Designing a nanobody against a Thioglobus hemolysin

The target was the 21 kDa hemolysin of uncultured Candidatus Thioglobus sp., possibly a single domain of it.

Target sequence: MDDNSIAFSFFNWSGDDKMLENAHLNVLVHNKEVLITGEVPTIAAYNYITTQAPLQDVKIKKIINEVYIAPNSSLLSRAKDALITGEIDALFLGQQIFNPVHVKVTTENRTVYLMGSVTAREASKATKISSSVSGVKRIVKLFHYLKKRPAAEIAREKEKEAQKEQAAKLESQQVVIDAKKADLLRQIRALDPKGGTNF

Starting nanobody, numbered sequentially along the chain: QVQLVESGGGLVQAGGSLRLSCAASGSIANIYGMGWYRQAPGKQRELVATIRSDGSIKYADSVKGRFTISRDNAKNTVYLQMNSLKPEDTAVYYCRHLDQLFHIIDTYWGQGTQVTVSS

Predicted starting complex, target first:
């Protein structure tokens, strides 16, 4: 899967690069889009991530650099973040509005990041579930919104089809009327066999 | 969406030269960088040259001194001047555009142009 390959490239890069020695970085990859979270000590390190991240794998479609310029988070803070992510993932399995595999979740410093290709209704449900979890301070929505056909567009198509059916019905009614007129004229002519005046 | 139009590929004898062009158009936010990659049959796509919006340039070691990347900001176009071509340079050359809006980088690829260097 390309997302796993991309994640592996980032793991190798972050572990080998001396500019990132003092960074705390996490990566979430979904549909070749890469979310980078965590902390770096300087703006120079932050900018370095922006310049180097697109170069780590040719398959990358997007980099989202959500890294903070701050001291690295504590182990306790990271444990709280992992518990939040775990609870959100569990709640996603227990609902029926969207397929949980379509929404990826990570938590950094009590900020929940949501990624996926979903409808607005599915995104709203995922967001509401995430906000209900104790300890969540902020939610960042990174969805690609799938369109569903607007109700008005569906109604217009049904209306067009009904208009076609009505037009076809009116045409067939006109054919019947014309046939009745022709038949009536034949009956009138039959009552006047000498070719006299017609009605 | 950003569209990339590549041109300038073709067949050339070893020692010859080609100049590739790549013009970017469409909904461009900020050009963070543009560059060239290449992919030979059976190999992975590899970096050839990049130029950033700040003017910084990077070349693959295999092309340093032979290839030159340049840009025309008014036309949103990047060029690759390829001199002293070798059969090993035979590949499909792809333009890459890095478009930045805030903390997000979107990447785009061209369709590729074939470069064939005969011995």
């Amino acid at each position: 899967m390309d997302d796993n390959s991309i994640a592996f490239s980032f793991f190798n890069w972050s572990g080998d690069d001396k500019m990132l020695e003092n960074a705390h970085l996490n990566v979430l990859v979904h549909n070749k889009e890469v979310l980078i979270t965590g902390e770096v000590p300087t703006i120079a390190a932050y900018n370095y991530i922006t310049t180097q991240a697109p170069l780590q794998d040719v398959k990358i479609k997007k980099i989202i650099n959500e890294v903070y310029i701050a001291p690295n988070s504590s182990l306790l803070s990271r444990a709280k973040d992992a518990l939040i992510t775990g609870e959100i993932d569990a709640l996603f399995l227990g609902q029926q509005i969207f397929n949980p595999v379509h929404v990826k979740v990570t938590t950094e410093n009590r900020t929940v990041y949501l990624m996926g290709s979903v409808t607005a209704r599915e995104a709203s449900k995922a967001t509401k579930i995430s906000s209900s979890v104790s300890g969540v301070k902020r939610i960042v929505k990174l969805f690609h919104y799938l369109k569903k056909r607007p109700a008005a567009e569906i109604a217009r198509e049904k209306e067009k089809e009904a208009q076609k059916e009505q037009a076809a019905k009116l045409e067939s009614q006109q054919v019947v009327i014309d046939a009745k007129k022709a038949d009536l004229l034949r009956q009138i002519r039959a009552l006047d066999p000498k070719g006299g005046t017609n009605f | 969406q950003v569209q990339l139009v590549e041109s300038g590929g073709g067949l050339v004898q070893a020692g010859g030269s080609l100049r590739l062009s790549c013009a970017a158009s469409g909904s461009i936010a900020n050009i963070y960088g543009m560059g060239w990659y290449r992919q030979a049959p059976g190999k992975q796509r590899e970096l050839v040259a990049t130029i950033r919006s700040d003017g910084s340039i990077k070349y693959a070691d295999s092309v340093k001194g032979r290839f030159t990347i340049s840009r025309d900001n008014a036309k949103n176009t990047v060029y690759l001047q390829m001199n002293s071509l070798k059969p090993e340079d035979t590949a499909v050359y792809y333009c890459r555009h890095l478009d930045q809006l805030f903390h997000i980088i979107d990447t785009y690829w061209g369709q590729g142009t074939q470069v064939t260097v005969s011995s």

Nothing was assayed, and every structure and effect on binding here is a model's prediction.

Against the starting design, the first incumbent, the swaps R52G and I104V were predicted to leave a far poorer binder. R52 in CDR2 had rested against target T51, and I104 in CDR3 against K62 and I64 of a target strand. Glycine removes a side chain and valine shortens one, so both contacts may have suffered, but the variant could not be placed reliably on the target.

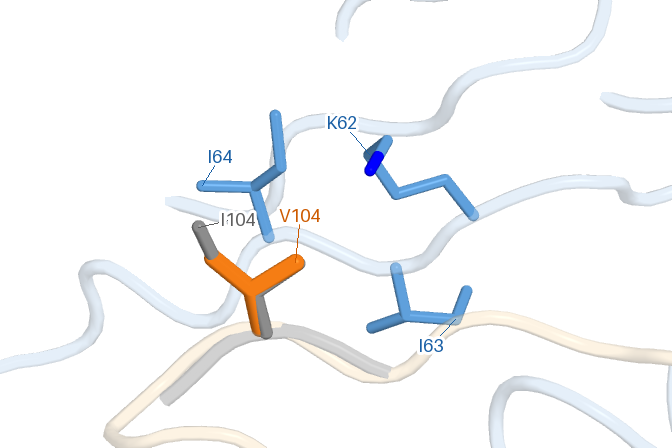
I104V beside target K62, I63 and I64, with the old side chain gray, the new one orange and target residues blue. Throughout, dashed lines are the polar contacts of just the one model drawn; the discussion ignores those that don't recur across predictions.

With R96V and T107I swapped into CDR3, the binder ended up weaker in the model. R96 had hydrogen-bonded to the backbone of target P54, whereas valine made no lasting contact. I107 kept the main-chain bond to target K61 and lay against P54, I60 and K61, but lost threonine's side-chain bonds to the I60 and K61 backbone. Added nonpolar contact apparently did not repay the lost hydrogen bonds.

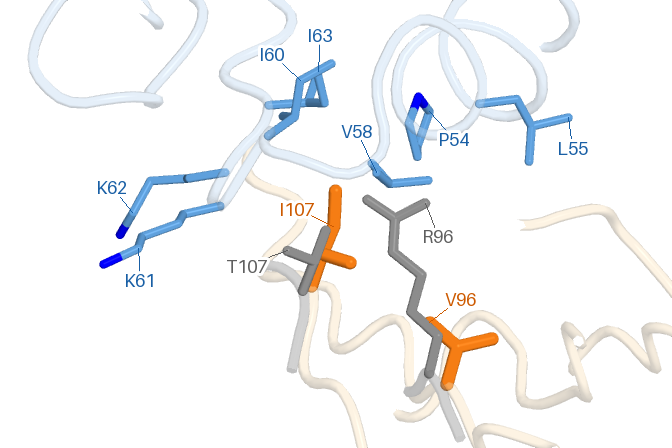
T107I and R96V near target P54, L55, V58 and I60 to I63.

After L98M and I104V, the binder likely bound much more loosely. L98 in CDR3 had covered the ring of target P54, a natural partner for a hydrophobic side chain. No dependable complex emerged to show what the more flexible methionine did. Both variants carrying I104V had now fared badly, making it a suspect, although it was never tried alone.

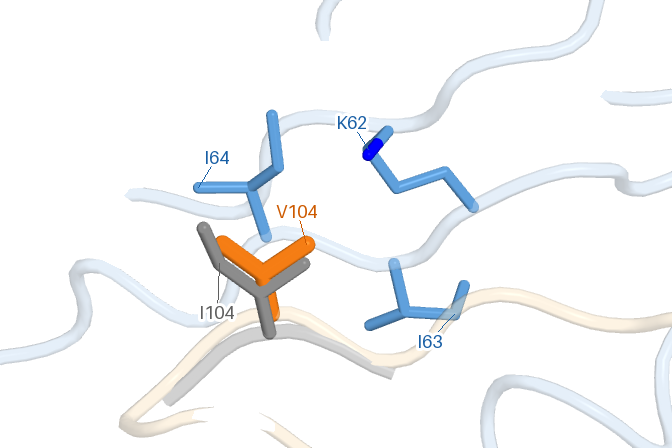
I104V by target K62, I63 and I64, with the variant laid onto the earlier design's pose.

Model output for I104T with D106F was severely impaired binding. D106 in CDR3 had formed a salt bridge with target K62, which phenylalanine cannot do, and threonine offers less nonpolar surface than I104 had presented to K62 and I64. Both swaps thus altered partners of the same lysine, a plausible cause, though the variant's position was too uncertain to confirm it.

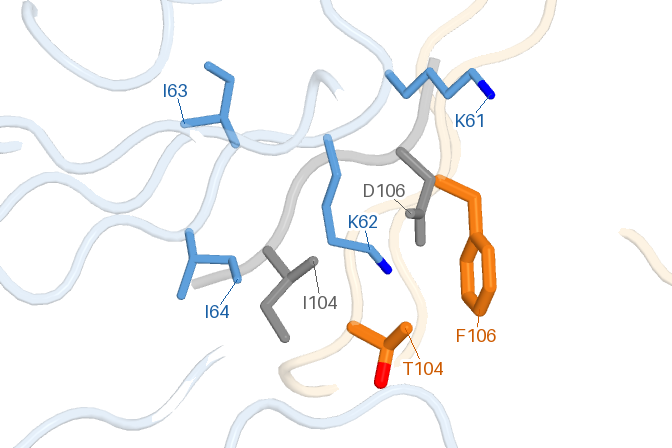
I104T and D106F by target K61 to I64, superimposed on the earlier pose.

The bottom line on L98K and T107N was much poorer predicted binding. Lysine put a charge where leucine had met target P54. Asparagine is polar like threonine, but its different shape may not reproduce the bonds to the target's I60 and K61 backbone. These remained inferences, since the model settled on no clear arrangement.

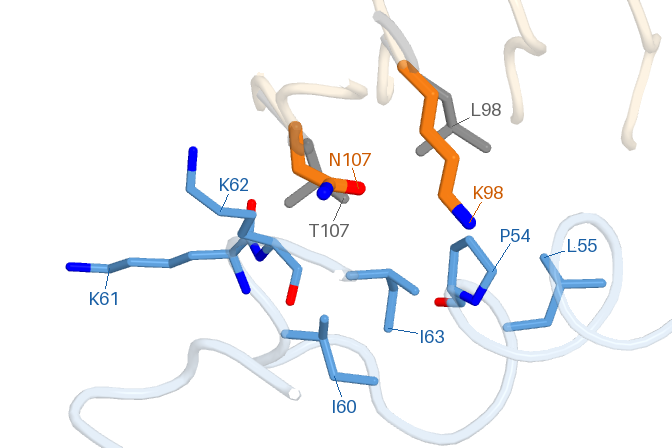
T107N and L98K near target P54, L55 and I60 to I63, overlaid on the earlier pose.

Against the incumbent, R96K and L98I were predicted to give a far worse binder, with no trustworthy placement. Both swaps were conservative, but both altered contacts with target P54. Lysine keeps arginine's charge with less reach, and isoleucine branches closer to the backbone than leucine. Shape may therefore have mattered here as well as chemical class.

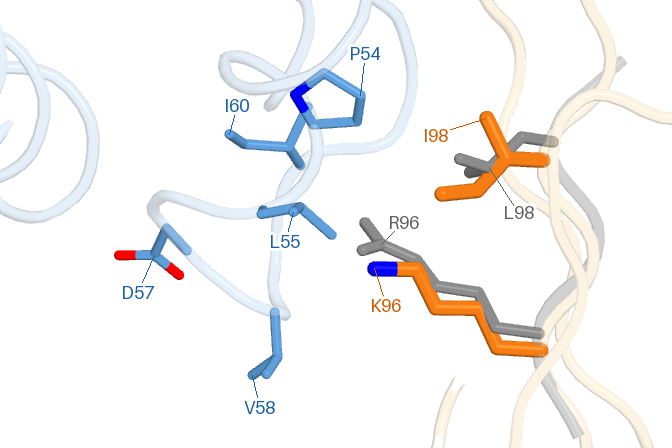
R96K and L98I near target P54, L55, D57, V58 and I60.

Swapping in I31F and H103N produced a binder modelled as stronger, and it became the incumbent. Position 31 in CDR1 had no persistent target contact before or after. In CDR3, N103 kept histidine's main-chain pairing and contact with target N65 and its hydrogen bond to E66. It no longer lay against E66, but added a side-chain bond to the N65 backbone. A compact amide plausibly suited this end of the strand, though an indirect contribution from F31 could not be excluded.

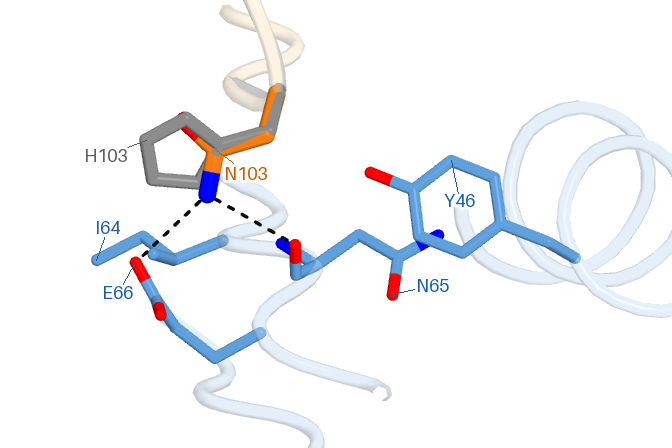
H103N among target Y46, I64, N65 and E66.

After R96M and I104N, binding was likely far looser. In the new incumbent, R96 bonded to the backbone of both P54 and I60 on the target, which methionine's side chain cannot do. Asparagine placed a short polar group where I104 had met target K62 and I64. Without a credible complex, the loss could not be pinned on either.

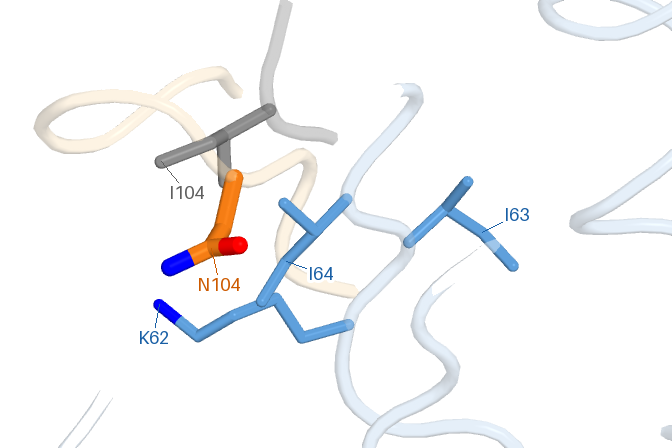
I104N by target K62, I63 and I64, with the variant set onto the earlier pose.

Model output for Y32Q with R52F was improved binding, and both swaps were carried forward. Y32 in CDR1 had lain against T50 and T51 of a target helix and bonded to the T51 backbone, while glutamine only grazed those residues. F52 also gave up arginine's bond to the T51 backbone, but it kept the contact with T51 and reached target L55. Binder I105 gained side-chain contact with target I63. Nonpolar coverage of this helix seemingly outweighed the lost hydrogen bonds.

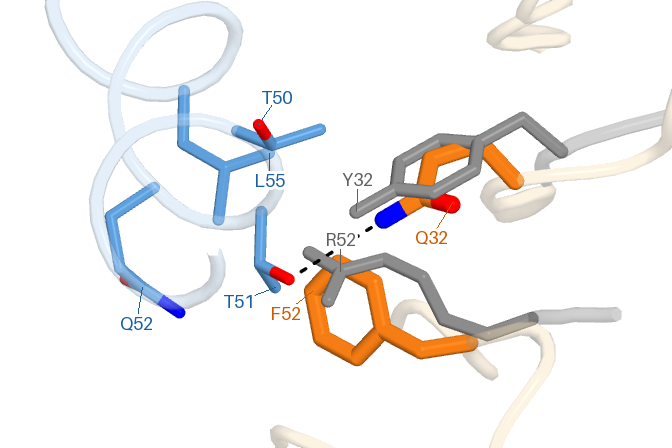
Y32Q and R52F beside target T50, T51, Q52 and L55.

The bottom line on N103I and I104L was a large drop in predicted binding. I103 retained the main-chain pairing with target N65 and touched E66, but lost the side-chain hydrogen bonds to both. L104 met target I64, whereas I104 in this incumbent had met K62. Stripping the polar bonds from position 103 was a reasonable explanation, with the shift at 104 possibly contributing.

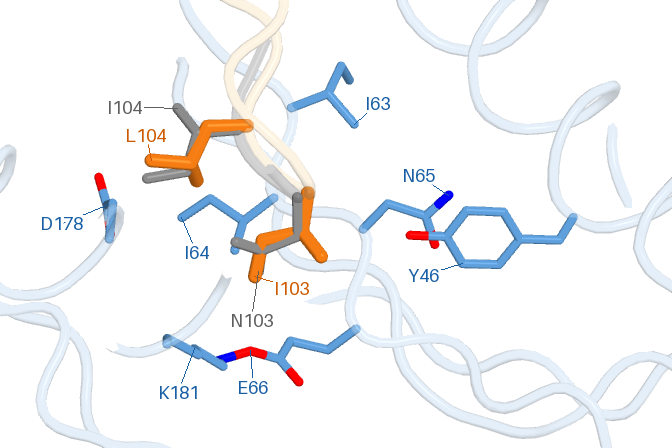
N103I and I104L near target Y46, I63 to E66, D178 and K181, with the old binder laid onto the new pose.

Against the incumbent, D106E and T107Y were predicted to leave a much poorer binder. Glutamate preserved the charge that paired with target K62 but lengthened its reach. Tyrosine put a bulky ring where threonine's small hydroxyl group had bonded to the target's I60 and K61 backbone. Crowding was conceivable, but the model offered no reliable structure to check.

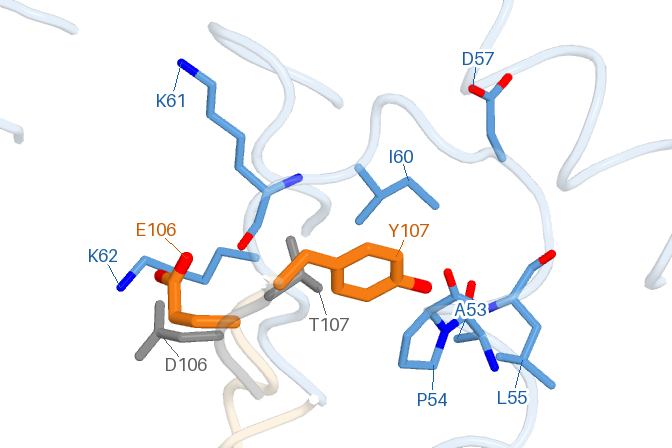
T107Y and D106E near target A53 to L55, D57 and I60 to K62, superimposed on the earlier pose.

With F52Y and D106V swapped in, the binder came out far weaker in the prediction. Y52 still touched target T51 but no longer L55. V106 stayed against target K62 without the salt bridge. A hydrophobic contact and a charge pair vanished together, and either loss could have been costly.

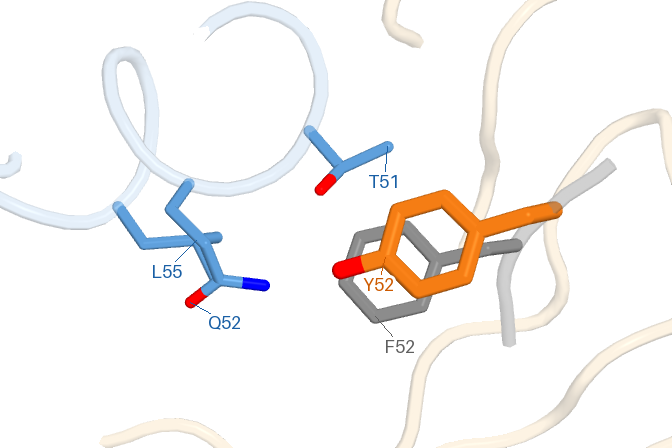
F52Y beside target T51, Q52 and L55.

After R96H and I104Q, the binder likely bound about as before, and the incumbent stayed. H96 lost the bonds to the target's P54 and I60 backbone and only brushed L55. Q104 hydrogen-bonded to target K62 and lay against I64, perhaps because glutamine is long enough to offer both a carbon stem and a polar tip. One swap may have offset the other. In any case, neither R96 nor I104 was indispensable.

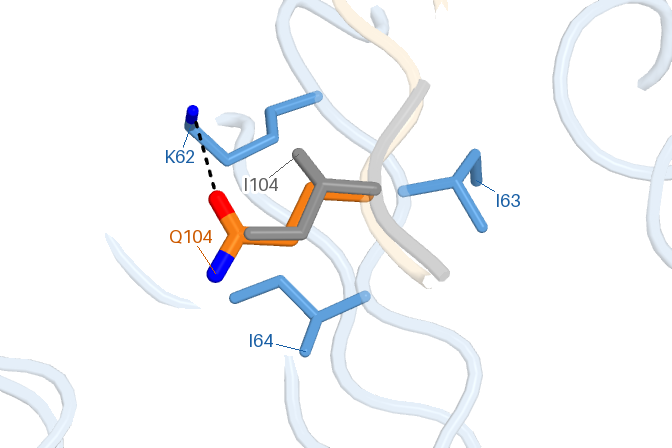
I104Q beside target K62, I63 and I64.

Model output for K58L with I105F was greatly impaired binding, in a different pose. Binder K58 in CDR2 had only skimmed target Q52 and L55. I105 in CDR3 had nestled among target T50, P54 and I63 while pairing its backbone with I63. In the variant, F105 met target T127 and K141 and paired with I139, while L58 grazed S132. The ring may have been too large for the original niche between helix and strand.

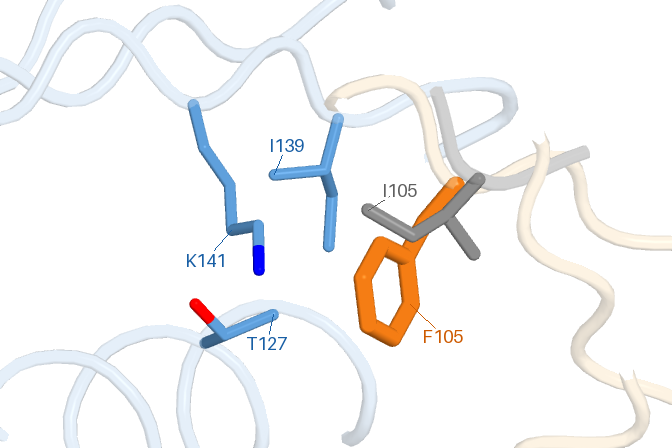
I105F by target T127, I139 and K141, with the old binder overlaid on the new pose.

The bottom line on N30G and Q100L was improved predicted binding, so this variant became the incumbent. Position 30 in CDR1 made no stable target contact as either residue. In CDR3, Q100 had scarcely reached target T50, whereas leucine settled against it. Threonine's methyl group suits a nonpolar neighbour, although glycine might also have helped by changing the CDR1 loop.

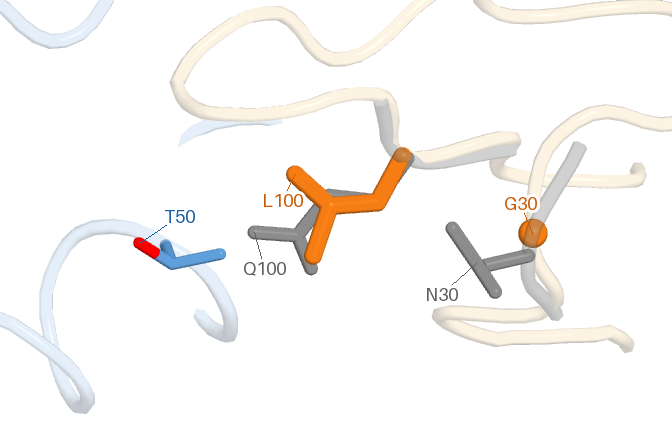
Q100L and N30G, with target T50.

That variant was the overall best, carrying N30G, I31F, Y32Q, R52F, Q100L and H103N. It was predicted to bind far better than the start, with a confidently modelled interface.

Final sequence: QVQLVESGGGLVQAGGSLRLSCAASGSIAGFQGMGWYRQAPGKQRELVATIFSDGSIKYADSVKGRFTISRDNAKNTVYLQMNSLKPEDTAVYYCRHLDLLFNIIDTYWGQGTQVTVSS

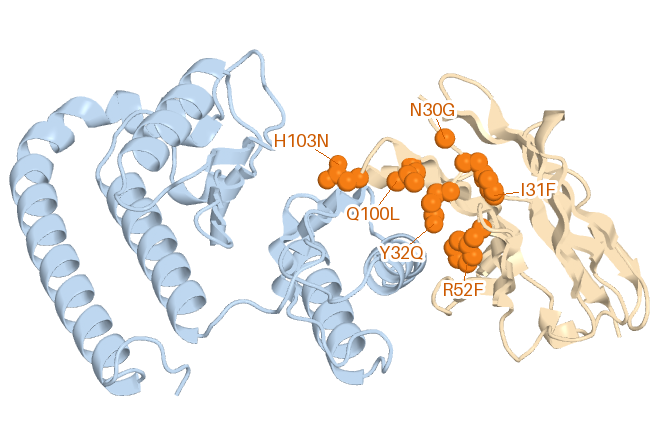
The whole final complex, with the target pale blue, the binder pale orange and side chains that differ from the start as orange spheres.

For this target, the predictions favor a CDR3 that runs along target K61 to N65, with main-chain bonds from binder positions 103, 105 and 107. They favor a small polar asparagine at 103, isoleucine at 105 between helix and strand, aspartate at 106 opposite target K62, and threonine at 107 for the nearby target backbone. Isoleucine at 104 and arginine at 96 were retained, though glutamine and histidine there were tolerated together.

On the target helix, the predictions favor nonpolar cover, with binder F52 over T51 and L55, L98 over P54, and L100 beside Q32 at T50. Framework residues Y37, R45 and W109 surrounded target V58 and were never varied. The predictions argue against bulky rings at binder positions 105 to 107, losing the aspartate at 106, removing the polar group at 103, shortening 104 and replacing L98. Because every swap came with a partner, these preferences remain inferences about individual positions.